User: What is the target, and where does the binder sit?

Advisor: The target is a DUF86 domain-containing protein from the bacterial candidate phyla. Its site is mostly helical, with a short loop, and mixes nonpolar and charged side chains. All structures and effects on binding discussed here are computed, not measured.

User: Here is the target sequence: MRVYFLEHIIESIEYIEENIGDATENDFYDDVPMQDAAIRRLQVIGEAVKNLPYEYREQHAEIEWRKASGMRDVIVHEYFTIDLQLVWNVIKNELPRFKNKLEELLRQ

And here is the starting 72-residue minibinder: MSIIEIIEEKIAKKQRQIAHFSNKVDEHEQIAAEAEEPDDDPLDKIEVYKLFVSFYTNELAFLQELLEEVKQ

This is the structural model for those sequences.
């Protein structure tokens, strides 16, 4: 199966993982460039999900497409209310879960 | 400020964040219900705002447990 958009999304998640590296949560709080890069990549991921065909997303409803695509719009609208604790949780808990499901899909 | 007062202020902040994002869920549910055509935009935002509510609710529960431990 050749789904270039899925591979692009996975690569974007991996860029966040590489950017964070071995950083702790406290390291993340003190590193503005790391924060900005992660937030920017979350937006790129959401945009990439929005570009997937609707029918494809319907066929794979077990994947939480709406959370991924909505993240871009919410970050833009909640710019002044976003806190880093929430962003860190998305990076460490939500993104790996999402990536694993995409990788399972590519193996089918 | 005492440790108890600090924890109580953090609890109040989490309660405000929960209220804020719960309201965002309600607002976008209404937008989706009023749409003349199916619209994924408010539905996508609802899922994210629910994630935020869940996150802050868990943080609140932790702080409430911590407060009880400190008061003993």

The first step is p.Ser54Asp, at a serine in binder helix 2 with no stable target contact. In the model, does it tighten or loosen the complex?

Advisor: Neither; the modelled complex is about as tight. The aspartate also finds no partner, which probably explains why its charge is tolerated. The starting design remains the current lead.

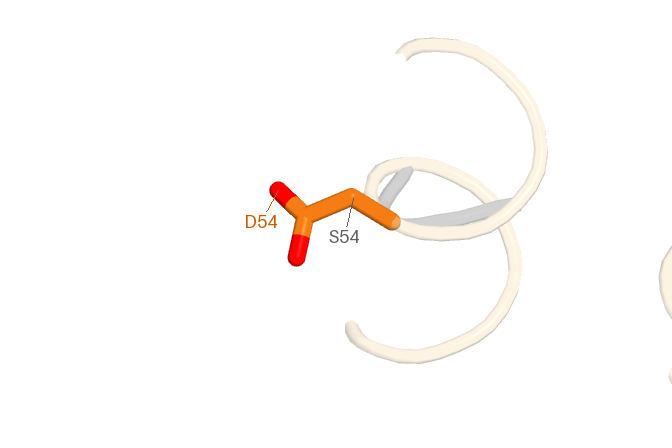
Close-up of p.Ser54Asp, with the old side chain gray and the new one orange; target residues, otherwise blue, are too distant to appear. Only one of the repeated predictions is pictured each time, with dashes for its possible hydrogen bonds; a bond that most other predictions lack is treated as absent in the text.

User: Binder Lys14, in helix 1, hydrogen-bonds to target Gln85. Does p.Lys14Asn improve binding, or is it a liability?

Advisor: It's predicted to be neutral, and isn't kept. Asparagine loses that bond, but binder Lys13 gains a salt bridge to target Asp83, which may compensate.

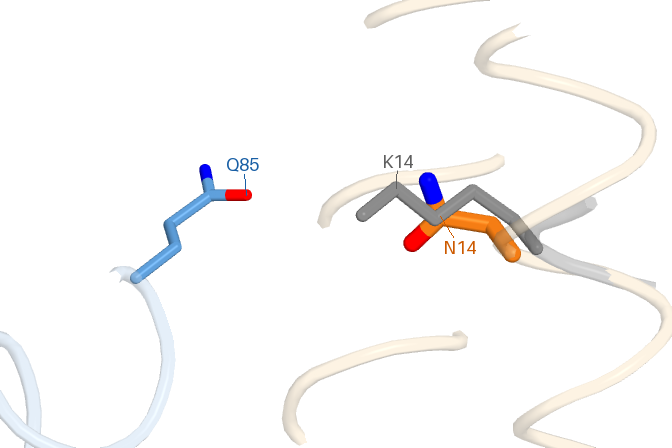
The p.Lys14Asn substitution beside target Gln85.

User: Binder Glu47, in helix 2, rests against target Arg66 and Lys67. How would binding shift with p.Glu47Tyr?

Advisor: It would be expected to weaken sharply. Tyrosine touches Arg66 but no longer Lys67, and its bulky ring may fit poorly beside those long, basic side chains. Glu47 stays.

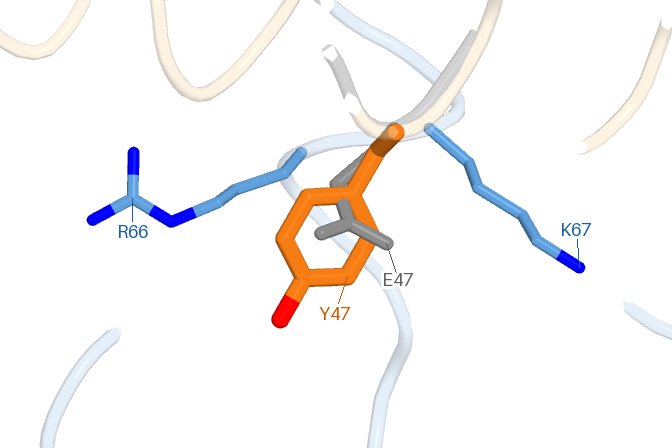
The p.Glu47Tyr substitution with target Arg66 and Lys67.

User: Binder Phe52, in helix 2, nestles against target Met71, Val74 and Leu86. How does p.Phe52Pro look?

Advisor: Very poor; predicted binding deteriorates greatly, so it is dropped. Proline only grazes Leu86, and binder Asp44, Lys45 and Glu47 lose contacts too. It removes a large nonpolar surface and cannot donate a backbone hydrogen bond, so it probably both uncovers the hydrophobic patch and distorts the helix.

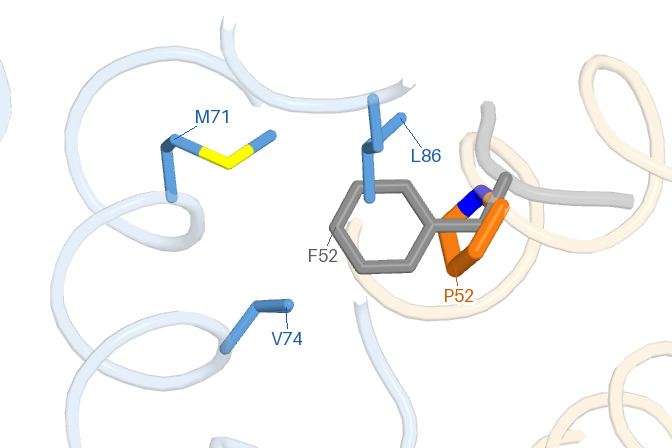
The p.Phe52Pro substitution with target Met71, Val74 and Leu86.

User: Binder Pro42, early in helix 2, has no lasting contact with the target. Is p.Pro42Val a gain or a loss?

Advisor: A predicted gain, and this variant becomes the current lead. Valine doesn't engage the target either. Elsewhere, binder Asp41 no longer sits near the like-charged target Asp73, and binder Glu47 loses touch with target Lys67. The start of the helix may settle differently and ease repulsion, but no direct contact explains the result.

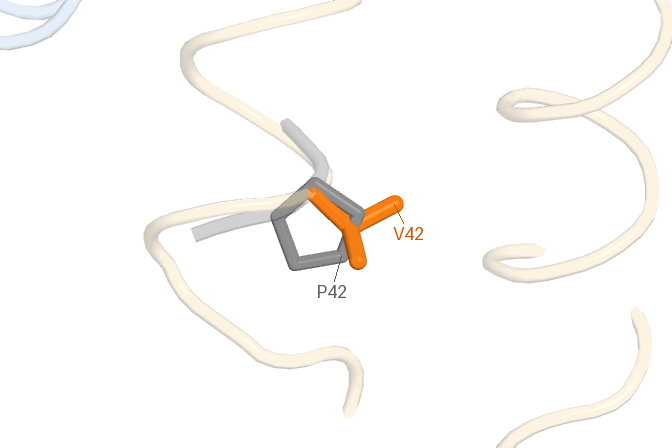
The p.Pro42Val substitution, with no target residue near enough to draw.

User: Binder Leu51, in helix 2, lies against target Lys67 and Glu94. Does p.Leu51Phe tighten or loosen the complex?

Advisor: It tightens the modelled complex. Phenylalanine keeps both neighbours and also reaches target Met71 and Val90, while binder Gln17 picks up a hydrogen bond to target Asp83. The larger ring seems to cover nonpolar surface beyond leucine's reach. The current lead now carries p.Pro42Val/p.Leu51Phe.

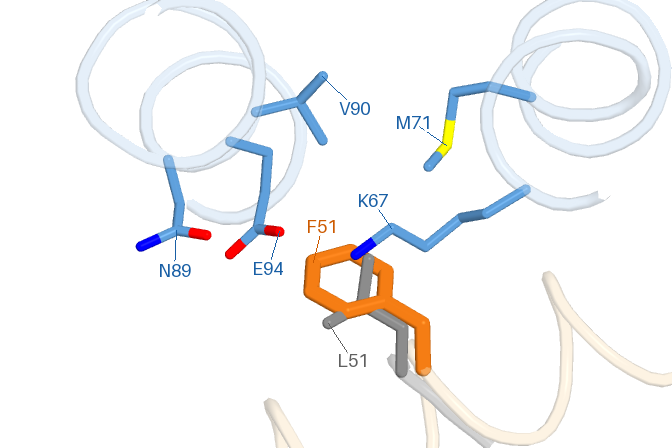
The p.Leu51Phe substitution among target Lys67, Met71, Asn89, Val90 and Glu94.

User: Binder Val48, in helix 2, sits against target Lys67, Gly70, Met71 and Val74. Is p.Val48Thr an improvement or a liability?

Advisor: A serious liability in the prediction, so valine stays. Threonine still touches Gly70, Met71 and Val74, and hydrogen-bonds to the backbone of Lys67 and Met71. Its shape resembles valine's, so the likely cost is burying a hydroxyl, whose new bonds may not repay its separation from water.

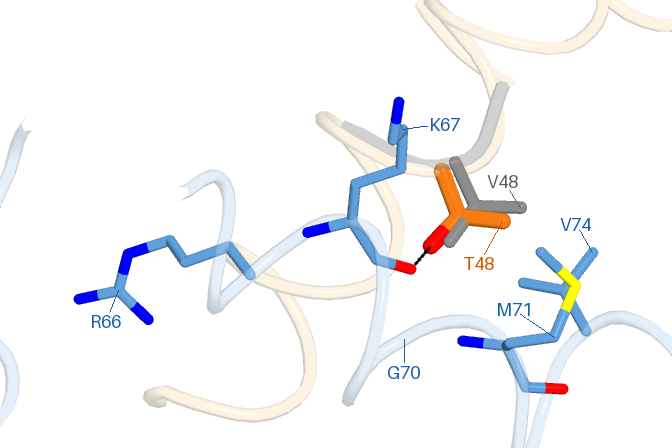
The p.Val48Thr substitution with target Arg66, Lys67, Gly70, Met71 and Val74.

User: Binder Asp44, in helix 2, leans on target Arg66, forms a salt bridge with it and hydrogen-bonds to target Ser69. How would binding shift with p.Asp44Gly?

Advisor: The model has it weakening greatly. Glycine merely brushes target Arg66 and Gly70, and distant contacts around the target's loop disappear. Binder Asp40 and Asp41 find new salt bridges, but these apparently cannot offset losing an anchoring side chain, and glycine may also destabilize the helix. Asp44 is retained.

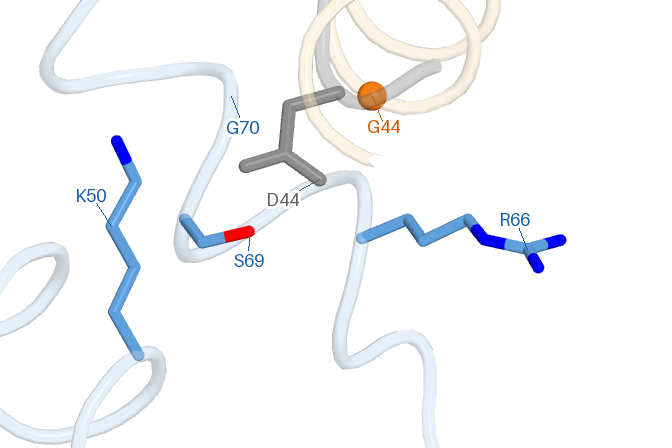
The p.Asp44Gly substitution with target Lys50, Arg66, Ser69 and Gly70.

User: Next door in helix 2, binder Leu43 also touches target Arg66. How does p.Leu43Asp look for binding?

Advisor: Poor; computed binding declines, and the current lead stands. Aspartate keeps the contact and even adds a salt bridge to Arg66, so the contacts alone don't explain it. Binder Asp40 and Asp44 already pair with that arginine, and another acid may crowd negative charge together.

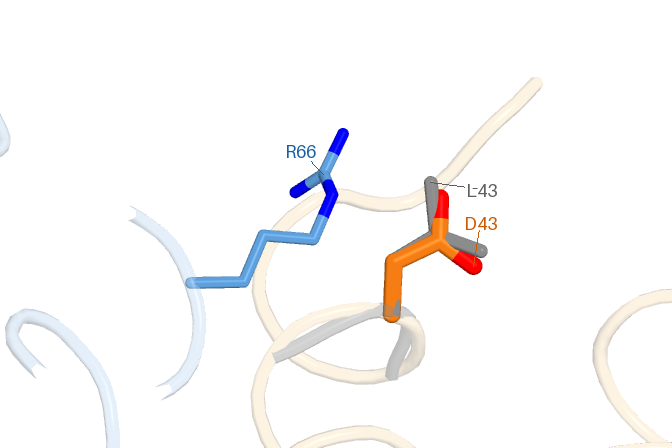
The p.Leu43Asp substitution beside target Arg66.

User: In helix 1, binder Phe21 lies over target Glu78, Thr81 and Ile82. Is p.Phe21Tyr a gain or a loss?

Advisor: A large predicted loss, so it isn't adopted. Tyrosine keeps only a faint contact with Glu78. Binder Gln17 loses its hydrogen bond to the Thr81 backbone, and binder His20 lets go of Glu78 and Thr81. There may be no room for the hydroxyl without displacing this stretch of helix.

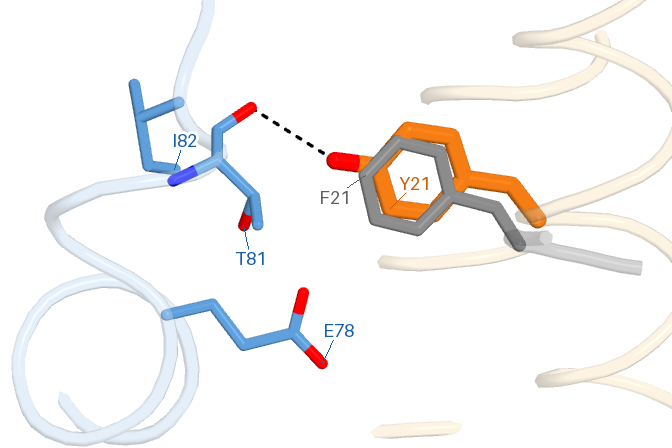
The p.Phe21Tyr substitution with target Glu78, Thr81 and Ile82.

User: Binder Glu29, in helix 1, has no regular partner on the target. Does p.Glu29Gln tighten or loosen the complex?

Advisor: Neither; modelled binding is essentially unchanged. Glutamine also stays clear of the target, so this charge seems to matter little. The step leaves the current lead as it is.

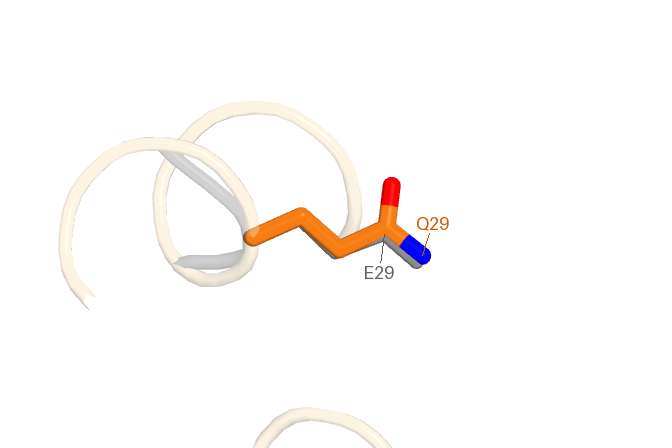
The p.Glu29Gln substitution, with no target residue within drawing range.

User: In the current lead, binder Glu47 touches only target Arg66. Does p.Glu47Ser help binding, or hurt it?

Advisor: It's computed to be neutral, and isn't carried forward. Serine contacts both Arg66 and Lys67 of the target. The negative charge therefore looks dispensable, which suggests that tyrosine's trouble here comes from its bulk.

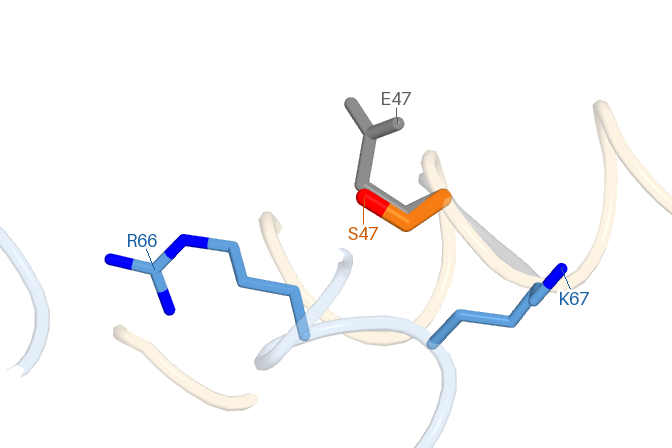
The p.Glu47Ser substitution with target Arg66 and Lys67.

User: Back to binder Phe21, against target Glu78, Thr81 and Ile82. How would binding shift with p.Phe21Glu?

Advisor: It would be expected to fall steeply, so phenylalanine stays. Glutamate makes no lasting contact, and binder Lys14, Gln17 and His20 each lose a polar link to the target. Repulsion from Glu78 may contribute, but together with tyrosine this points to a need for a closely fitting nonpolar group.

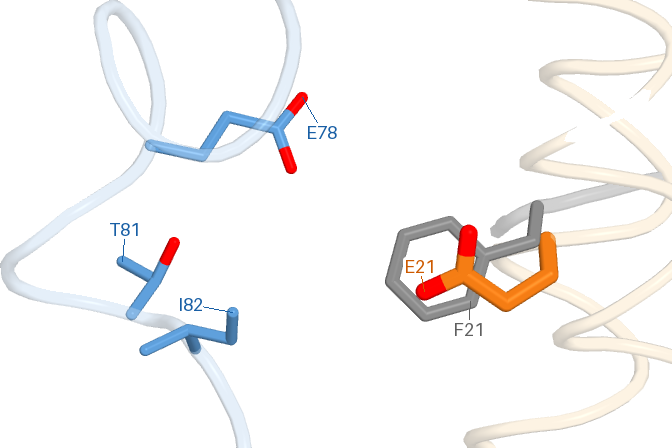
The p.Phe21Glu substitution with target Glu78, Thr81 and Ile82.

User: How does p.Val48Leu look, at the binder valine that meets target Lys67, Gly70, Met71 and Val74?

Advisor: Very poor; modelled binding drops far, and valine is kept. Leucine touches the same residues, but binder Phe51 and Phe52 both lose target Met71. Gly70 has no side chain and allows a close approach, so the longer leucine probably props the helices apart. Given the threonine result, both size and polarity seem to matter.

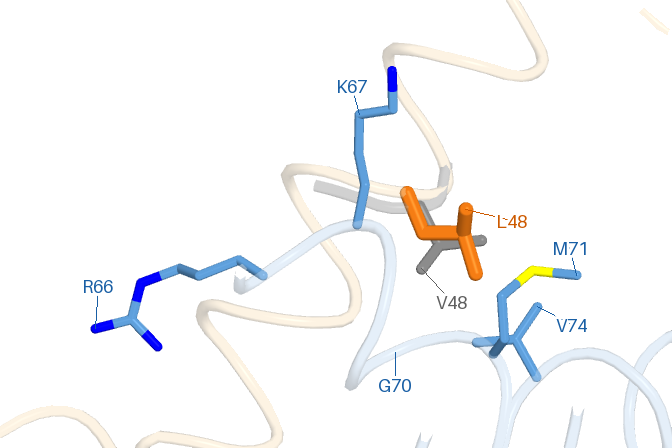
The p.Val48Leu substitution with target Arg66, Lys67, Gly70, Met71 and Val74.

User: Binder Phe51 contacts target Lys67, Met71, Val90 and Glu94. Is p.Phe51Glu a gain or a loss?

Advisor: A heavy loss, by the prediction. Glutamate forms a salt bridge with Lys67, but gives up Met71 and Val90 and brings its charge close to Glu94. The ion pair probably cannot make up for that repulsion and the lost nonpolar contact. Phe51 remains.

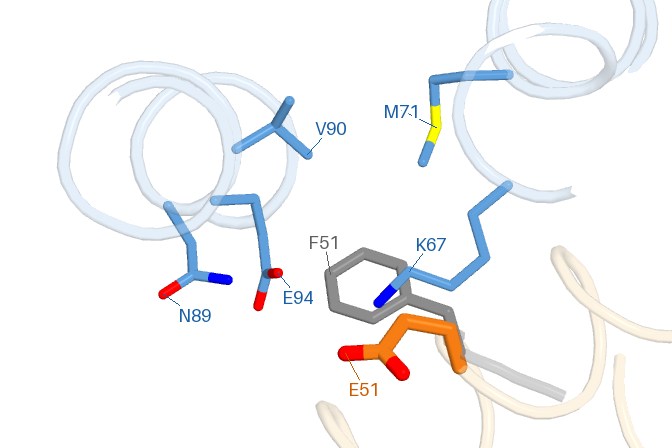
The p.Phe51Glu substitution among target Lys67, Met71, Asn89, Val90 and Glu94.

User: Binder Asp44 pairs with target Arg66 and hydrogen-bonds to target Ser69. Does p.Asp44Glu tighten or loosen the complex?

Advisor: Neither; the modelled complex holds about as well, and the current lead is unchanged. Glutamate lacks the salt bridge, but keeps the hydrogen bond and lies against target Arg66, Ser69 and Gly70. Set beside glycine, this suggests that filling the space and reaching Ser69 can suffice.

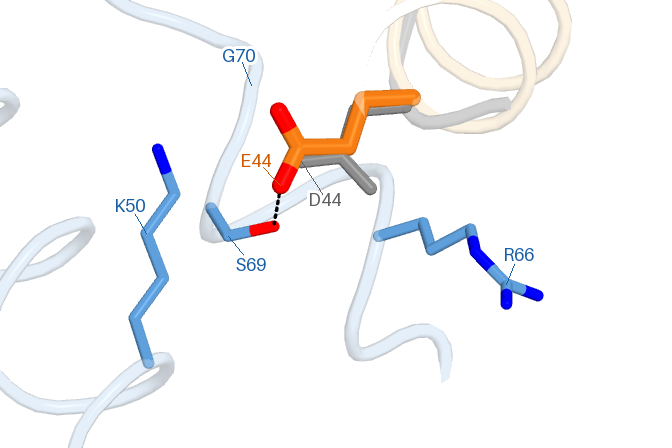
The p.Asp44Glu substitution with target Lys50, Arg66, Ser69 and Gly70.

User: Which design is best overall?

Advisor: The p.Pro42Val/p.Leu51Phe variant, which is predicted to bind far better than the start and has a confidently modelled interface. Its sequence is: MSIIEIIEEKIAKKQRQIAHFSNKVDEHEQIAAEAEEPDDDVLDKIEVYKFFVSFYTNELAFLQELLEEVKQ

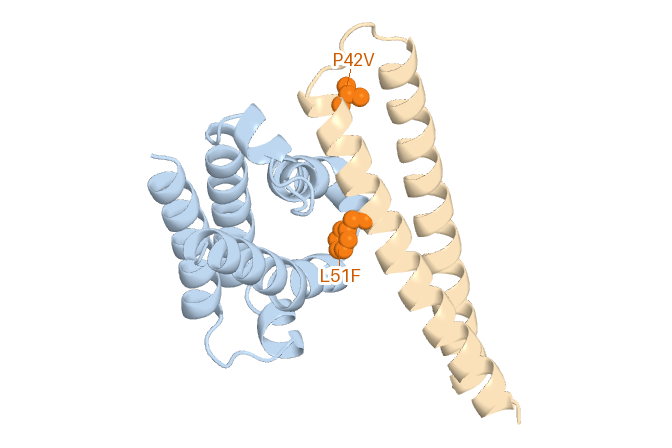
The whole final complex, with the target pale blue, the binder pale orange, and binder Val42 and Phe51 as orange spheres.

User: So what does this target want from a binder?

Advisor: The predictions favor a closely fitted nonpolar core on binder helix 2: compact Val48 over target Gly70, Phe51 reaching target Met71 and Val90, and Phe52 against target Met71, Val74, Ile82 and Leu86. On helix 1, they favor phenylalanine at position 21, beside target Thr81 and Ile82.

Around that core, they favor a side chain at binder position 44 that reaches target Arg66 and Ser69, with either acid serving. Binder position 47 accepts glutamate or serine, and valine is preferred to proline at 42. Binder His20, Lys24 and Tyr49 make polar links to target Glu78, as binder Gln17 and Tyr56 do to target Asp83, though no step changes those residues.

In the binder, the predictions argue against polar groups at 21 and 48, extra bulk at 47 and 48, acids at 43 and 51, glycine at 44 and proline at 52. Here, a new salt bridge or hydrogen bond appears to be a poor trade for well-fitted nonpolar contact.